Interviewer: The target is a bacterial acyl dehydratase.

Target sequence: MNVGDTRTLELPRISRTTLALYAGASGDHNPAHIDIDACREVGIDDVFAHGMLSMAYLGHLLTDWVPQNKIRSYSVRFAAVTPVNAEPTCRGTVVRVEGSLAHLDLTTTLPDGTVTLRGTAVVTT

Starting binder: GETITVNFEEVSDEDFEEAKEASKEVKENFNEKGDYKATAKALKKLRKLLKKHPGALQALVGSELN

Computed backbone of the complex, before any changes:
């Protein structure tokens, strides 16, 4: 890995079915991810993806790039919600290399330019 | 915004691959076969694995359900 190396992963639409399956798998049954009527009762137009699911999409970019056992740490800040039916794009850039460690800057963006996640990772090379 | 950090040193390659396989079983049994008993069984297996490594596997594996 060299400073300036980049990788992009374009994701298919995050469907209501995917949110339902993830709720079952994760045990996160927050109605904000499941129940449009509950969302609308509190002024939210529709359900949105679990934060951890959005982190998993960005994590997929990492595991496509390096073996899972070479990922030392992975951190994200949730900057905006990911709406249902969104098609996010994940990007990573190598910003620093120190010996056998590479430091990555990570983002997830929506087609309208909204940044939903900003993150970092440390990987061994 | 909230910040979440995970450390993967404690996640074995075996557990990671098992979680990916269980995720594919969930998707396949639900979307392709319509086998909802098999889907529920695969979901139970996946949930057990995710509980073993709270946060870490969720941060890597959920994309396989899409």
């Amino acid at each position: 890995m060299n400073v300036g190396d980049t990788r992009t992963l374009e994701l298919p639409r995050i469907s209501r079915t995917t949110l339902a399956l993830y709720a079952g798998a994760s045990g996160d049954h927050n109605p904000a991810h499941i129940d449009i009527d509950a969302c609308r009762e509190v002024g939210i137009d529709d359900v949105f993806a679990h934060g951890m699911l959005s982190m998993a999409y960005l994590g997929h970019l990492l595991t496509d790039w390096v073996p899972q056992n070479k990922i030392r740490s992975y951190s994200v800040r949730f900057a905006a919600v990911t709406p249902v039916n969104a098609e996010p794009t994940c990007r990573g850039t190598v910003v620093r290399v120190e010996g056998s460690l590479a430091h990555l800057d990570l983002t997830t963006t929506l087609p309208d330019g909204t940044v939903t996640l900003r993150g970092t990772a440390v990987v061994t090379t | 915004g909230e910040t979440i950090t995970v450390n993967f040193e404690e996640v074995s390659d075996e557990d990671f691959e098992e979680a990916k396989e269980a995720s594919k079983e969930v998707k396949e049994n639900f979307n392709e076969k319509g086998d909802y008993k098999a889907t529920a069984k695969a979901l139970k297996k996946l949930r057990k694995l995710l509980k073993k490594h709270p946060g870490a596997l969720q941060a890597l594996v959920g994309s396989e359900l899409n």

Designer: All structures and outcomes here are computed, not measured.

Interviewer: The first round changes the binder's Val6 to Leu and Asn31 to Tyr. What happens?

Designer: Computed binding goes up, and this becomes the working design. On the binder's strand, Leu6 keeps valine's contact with target Met55 and its backbone bond to Tyr74. In the first helix, Tyr31 lies against target Thr17 and Leu21, whereas asparagine only grazes Thr17. Either larger side chain may bury more surface.

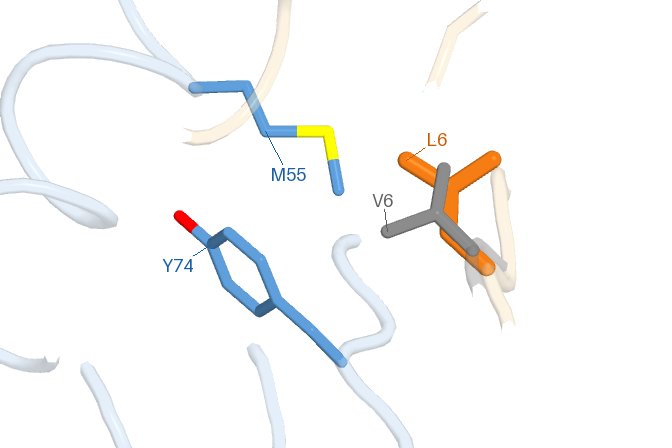
Val6 to Leu beside target Met55 and Tyr74, with the old side chain gray, the new orange and target residues blue. Throughout, dashed lines are the polar contacts of just the one model drawn; the discussion ignores those that don't recur across predictions.

Interviewer: What about Asp13 to Ser with Gly55 to Phe?

Designer: Predicted affinity falls relative to the working design, so neither is kept. Phe55 reaches from a loop to target Met52, but the shorter Ser13 loses aspartate's hydrogen bond to target Asn69, which may outweigh that gain.

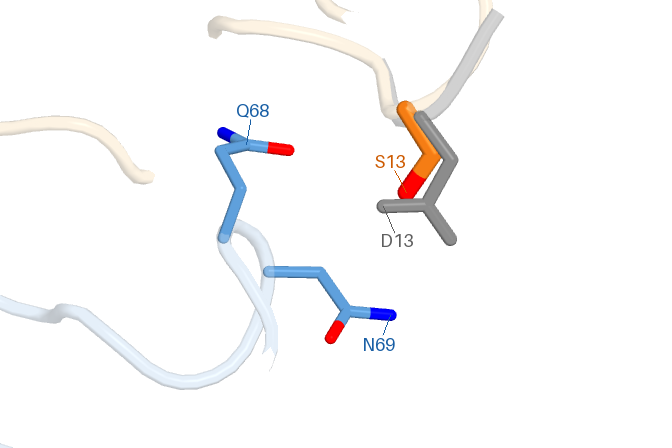
Asp13 to Ser near target Gln68 and Asn69.

Interviewer: And Phe16 to Ser, Leu43 to Met, Leu60 to Arg and Gly62 to Leu?

Designer: They are predicted to be very damaging. Ser16 offers a hydrogen bond to target Gln68 in place of a ring covering Thr63 and Gln68, and Arg60, in the third helix, loses contact with target Gly59. This patch seems to prefer nonpolar cover, though four simultaneous replacements obscure the cause.

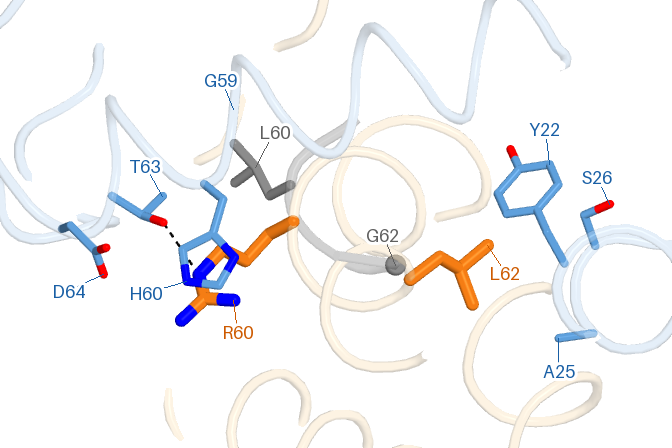
Leu60 to Arg and Gly62 to Leu, with target Tyr22, Gly59 and Thr63.

Interviewer: How do Phe8 to Leu and Thr39 to Leu fare?

Designer: The calculation disfavors them. Phe8, in the loop after the strand, spans target Ile71, Ser73 and Tyr74, while the smaller leucine side chain reaches only Ile71. Binder position 39 still just brushes target Leu21, apparently offering no compensation.

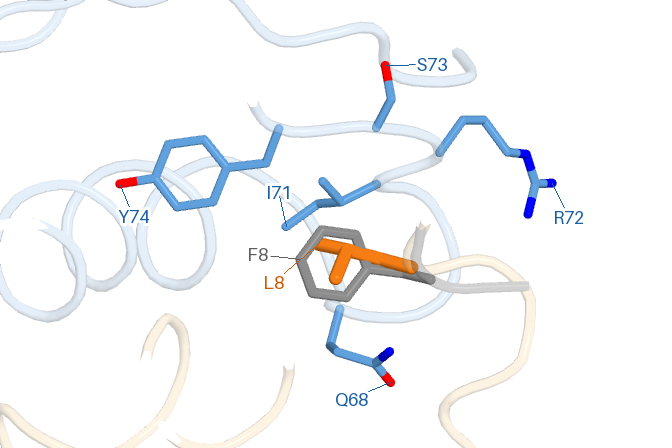
Phe8 to Leu beside target Ile71, Arg72, Ser73 and Tyr74.

Interviewer: Next, Ser12 to Gln, Leu46 to Glu and Gln58 to Phe?

Designer: Computed binding goes down sharply. Glu46, in the second helix, sets a charge against the nonpolar target Ala25, probably a poor match. Phe58 finds target Gly59, Thr63 and Tyr74, but gives up glutamine's hydrogen bond to target Tyr22.

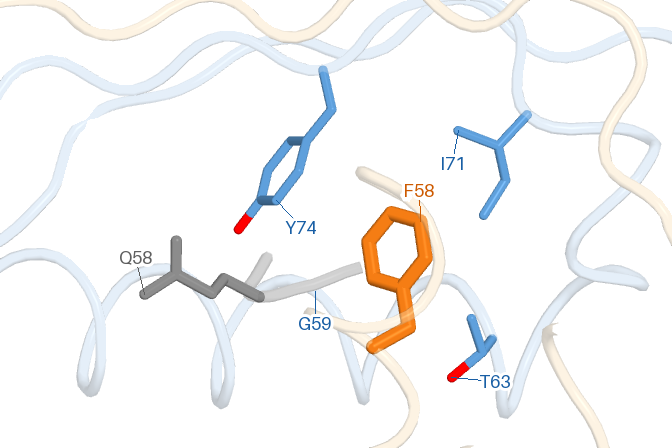
Gln58 to Phe near target Gly59, Thr63 and Tyr74, with the old binder overlaid on the new pose.

Interviewer: What of Ile4 to Phe, Leu6 to Ile, Val11 to Ile and Asn66 to Gln?

Designer: Together they are predicted to impair binding. Phe4 touches target Met52 in place of Phe78, and the terminal Gln66 trades a hydrogen bond with target Thr18 for one with Tyr57. The new isoleucines preserve the old contacts, so the other replacements are likelier causes.

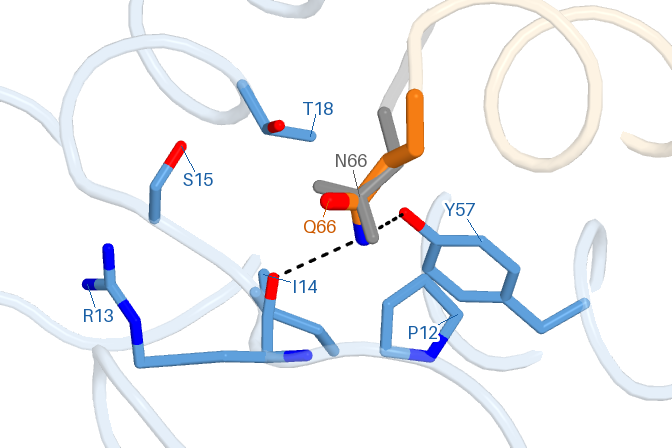
Asn66 to Gln among target Pro12, Arg13, Thr18 and Tyr57.

Interviewer: What follows from Ser12 to Gly, Leu46 to Phe, Leu60 to Ala and Ser63 to Ala?

Designer: This set is strongly disfavored by the calculation. Leu60 rests on target Gly59 and Thr63, and Ser63 meets target Tyr57 and hydrogen-bonds to His60, but neither alanine holds any lasting contact. Trimming them probably loosens the third helix's grip, while the bulkier Phe46 finds nothing beyond target Ala25.

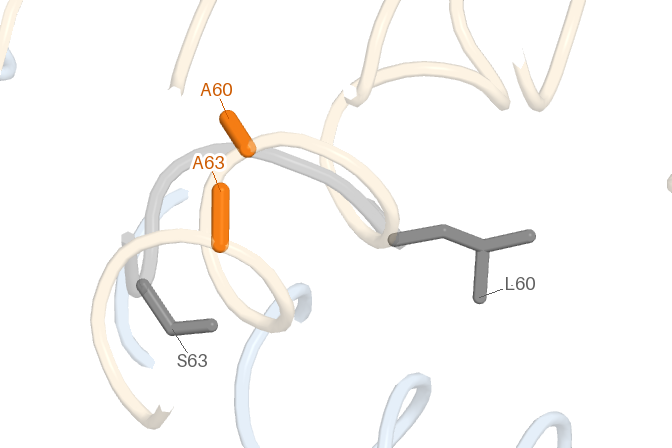
Ser63 to Ala and Leu60 to Ala, with the old binder overlaid on the new pose.

Interviewer: Suppose Ile4 to Phe and Val11 to Ile come with Glu9 to Asp and Tyr31 to Glu?

Designer: Predicted affinity falls steeply, despite a salt bridge from Asp9 to target Arg72. Glu31 loses the ring's fit against target Thr17 and Leu21, and Phe4 again misses target Phe78. An ion pair may not repay that lost packing.

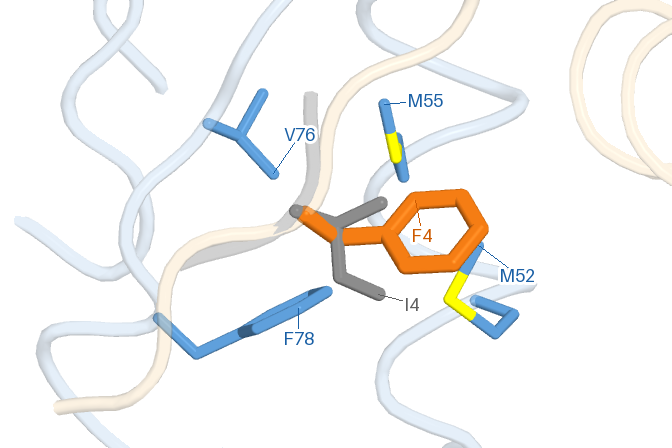
Ile4 to Phe with target Met52, Met55, Val76 and Phe78.

Interviewer: And Ile4 to Phe alongside Phe30 to Arg and Leu43 to Met?

Designer: That combination is predicted to impair binding severely. Arg30 and Met43 keep their predecessors' partners, but arginine brings a charge beside the hydrophobic target Leu21. Phe4 again swaps target Phe78 for Met52, and binder Phe8 loses its backbone bond to target Arg72. Both the charge and the disturbed strand could contribute.

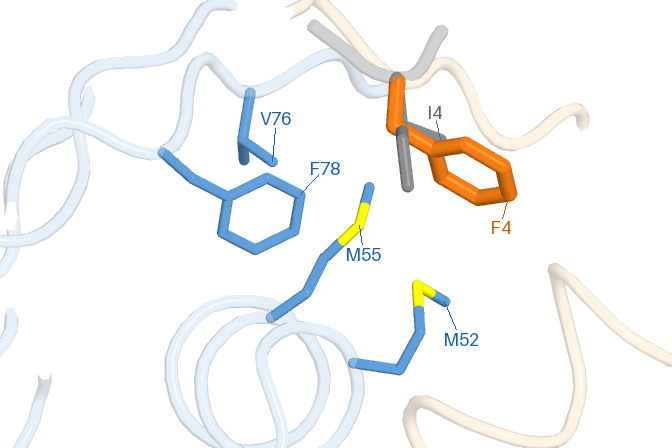
Ile4 to Phe near target Met52, Met55 and Phe78.

Interviewer: How about Ile4 to Glu, Leu6 to Ile and Ser63 to Pro?

Designer: Computed binding goes down. Glu4 retains isoleucine's contacts, but a carboxylate is probably ill suited to target Met55 and Phe78. Pro63 lacks serine's hydroxyl, loses the hydrogen bond to target His60, and may also strain the binder's helix.

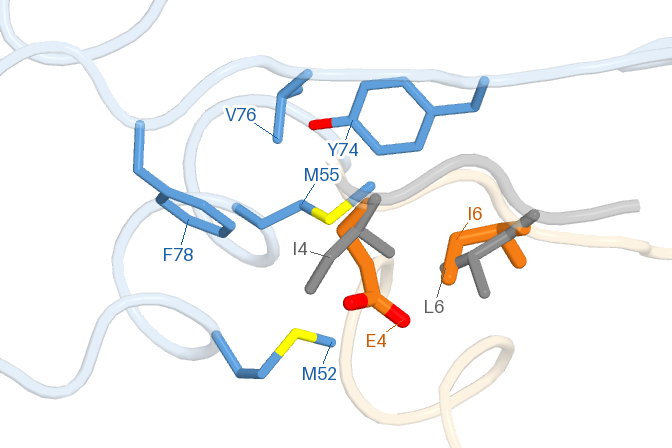
Ile4 to Glu and Leu6 to Ile beside target Met55, Tyr74 and Phe78.

Interviewer: What does a round with Ile4 to Asn and Leu60 to Asn give?

Designer: The pair is predicted to be damaging. Asn60 forms hydrogen bonds to target His60 and Thr63 in place of leucine's nonpolar contacts, and Asn4 puts an amide against target Met55 and Phe78. Polar groups must shed water to enter an interface, and the new bonds may not cover that cost.

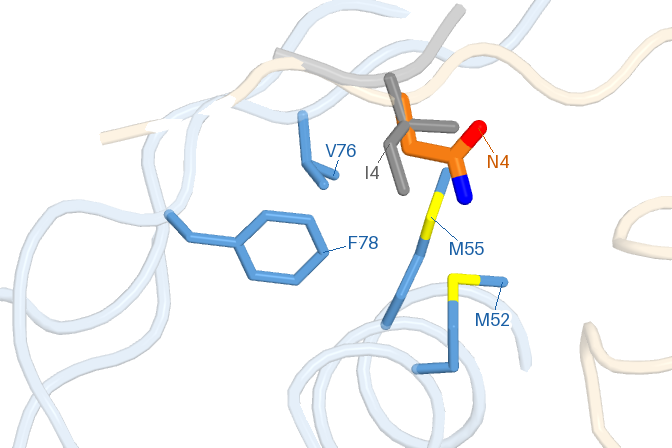
Ile4 to Asn with target Met55, Val76 and Phe78.

Interviewer: Then Leu60 to Tyr, Ser63 to Pro and Asn66 to Gln?

Designer: Predicted affinity falls a long way. Tyr60 keeps target Thr63 but not Gly59, Pro63 again forfeits the bond to target His60, and Gln66 bonds to target Tyr57 instead of Thr18. Backbone hydrogen bonds from binder Ile4, Phe8 and Val11 also disappear, suggesting a shift that spreads beyond the third helix.

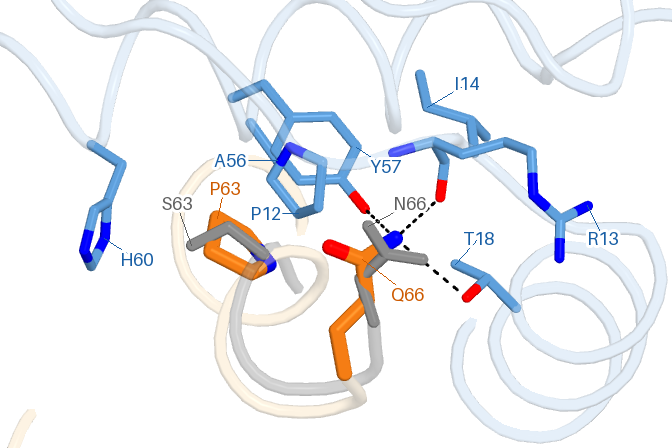
Asn66 to Gln and Ser63 to Pro among target Thr18, Tyr57 and His60.

Interviewer: What happens with Phe30 to Tyr, Leu50 to Phe and Gln58 to Glu?

Designer: Predicted affinity rises greatly, and all three enter the working design. In the second helix, Phe50 settles onto target Ala25, which leucine scarcely reaches. Tyr30 keeps a ring against target Thr17 and Leu21, and Glu58 keeps the hydrogen bond to target Tyr22, possibly strengthened by its charge. Fuller cover of Ala25 is a plausible reason, but no replacement can be credited alone.

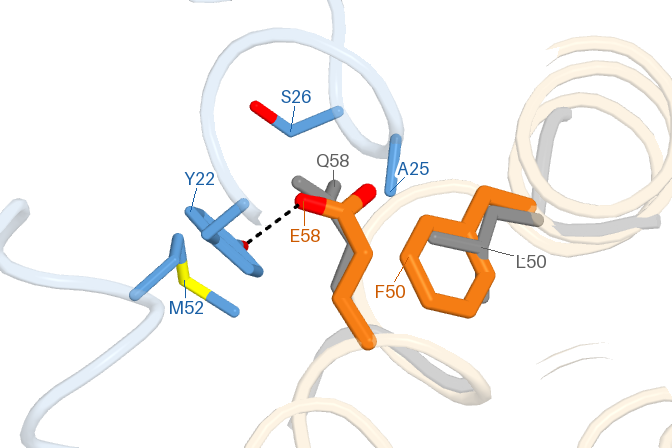
Gln58 to Glu and Leu50 to Phe near target Tyr22, Ala25, Ser26 and Met52.

Interviewer: How do Ile4 to Asn, Phe8 to Asp and Asp13 to Ser compare?

Designer: The calculation heavily disfavors them against the new working design. Asp8 gains a salt bridge to target Arg72 but abandons the ring's contacts with Ile71, Ser73 and Tyr74. Ser13 bonds to target Gln68 instead of Asn69, and Asn4 again faces nonpolar neighbors. Losing two hydrophobic anchors probably matters most.

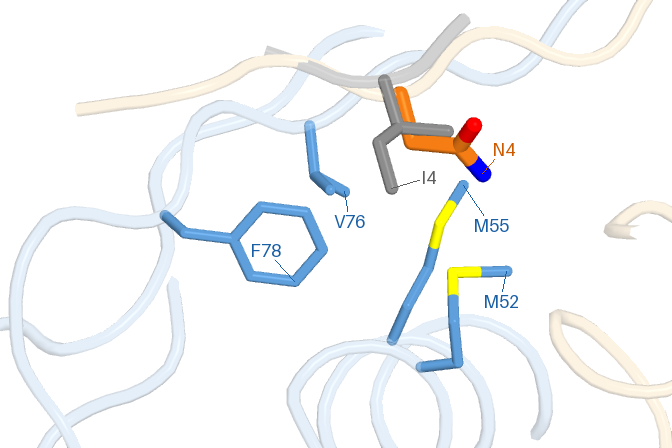
Ile4 to Asn beside target Met52, Met55 and Phe78.

Interviewer: And Asn7 to Asp, Phe50 to Val, Leu60 to Gln and Asn66 to Trp?

Designer: Computed binding goes down markedly. The small Val50 only skims target Ala25, and Gln60 largely loses leucine's hold on target Thr63 and Gln68. Asp7 stays at the margin. Trp66 spreads over target Tyr22, Leu53 and Tyr57, apparently without making up the difference.

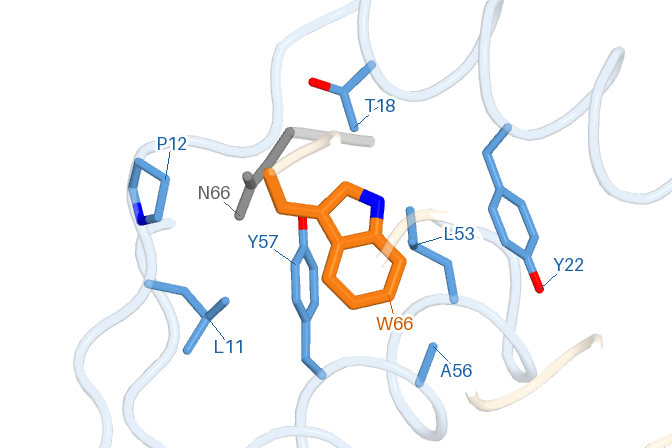
Asn66 to Trp among target Tyr22, Leu53 and Tyr57.

Interviewer: What about Thr3 to Ser, Glu18 to Ala, Ser23 to Ala and Glu64 to Asp?

Designer: They are predicted to be advantageous and join the working design. Their own contacts do not explain it, since all four positions have little or no contact with the target before or after. The alanines may stabilize the first helix. Elsewhere, binder Ser63 gains target Ala56 and binder Leu65 gains target Leu21, though other contacts are lost.

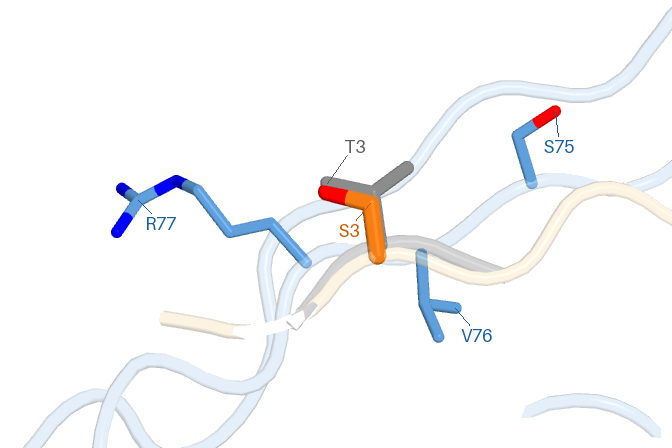
Thr3 to Ser near target Ser75, Val76 and Arg77.

Interviewer: Which design comes out best overall?

Designer: This working design, with a confidently modelled interface and predicted binding far above the start. It carries Leu6 and Tyr31, then Tyr30, Phe50 and Glu58, then Ser3, Ala18, Ala23 and Asp64.

Final binder: GESITLNFEEVSDEDFEAAKEAAKEVKENYYEKGDYKATAKALKKLRKLFKKHPGALEALVGSDLN

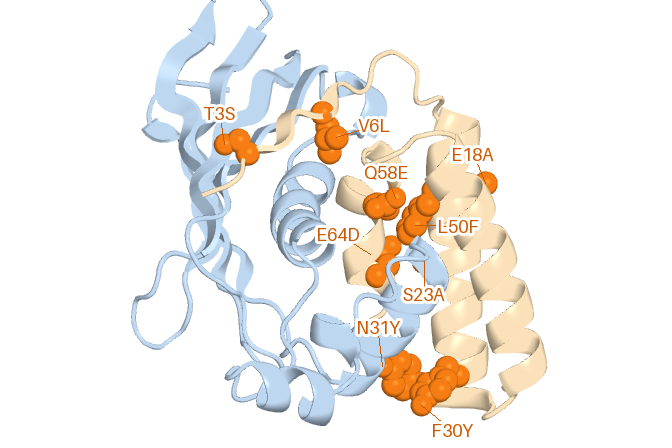
The whole final complex, with the target pale blue, the binder pale orange and side chains that differ from the start as orange spheres.

Interviewer: So what does this target want from a binder?

Designer: The predictions favor a binder strand and flanking loops that pair, backbone to backbone, with target Arg72, Tyr74, Val76 and Phe78. Along it they favor aliphatic Ile4 and Leu6 against target Met55, and aromatic Phe8 across target Ile71 and Tyr74.

On the binder's helices, they favor rings at positions 30 and 31 over target Thr17 and Leu21, hydrophobic Leu43, Leu46 and Phe50 around target Ala25, and Phe16 and Leu60 on target Thr63. The favored polar side chains have specific partners: Asp13 with target Asn69, Glu58 with target Tyr22, and Ser63 with target His60.

Because replacements always come in groups, each preference is an inference. With that caution, the predictions argue against polar or aromatic residues at binder position 4, shrinking Phe8 or Phe50, replacing Leu60, removing the hydroxyl of Ser63, and trading nonpolar packing for an extra hydrogen bond or salt bridge.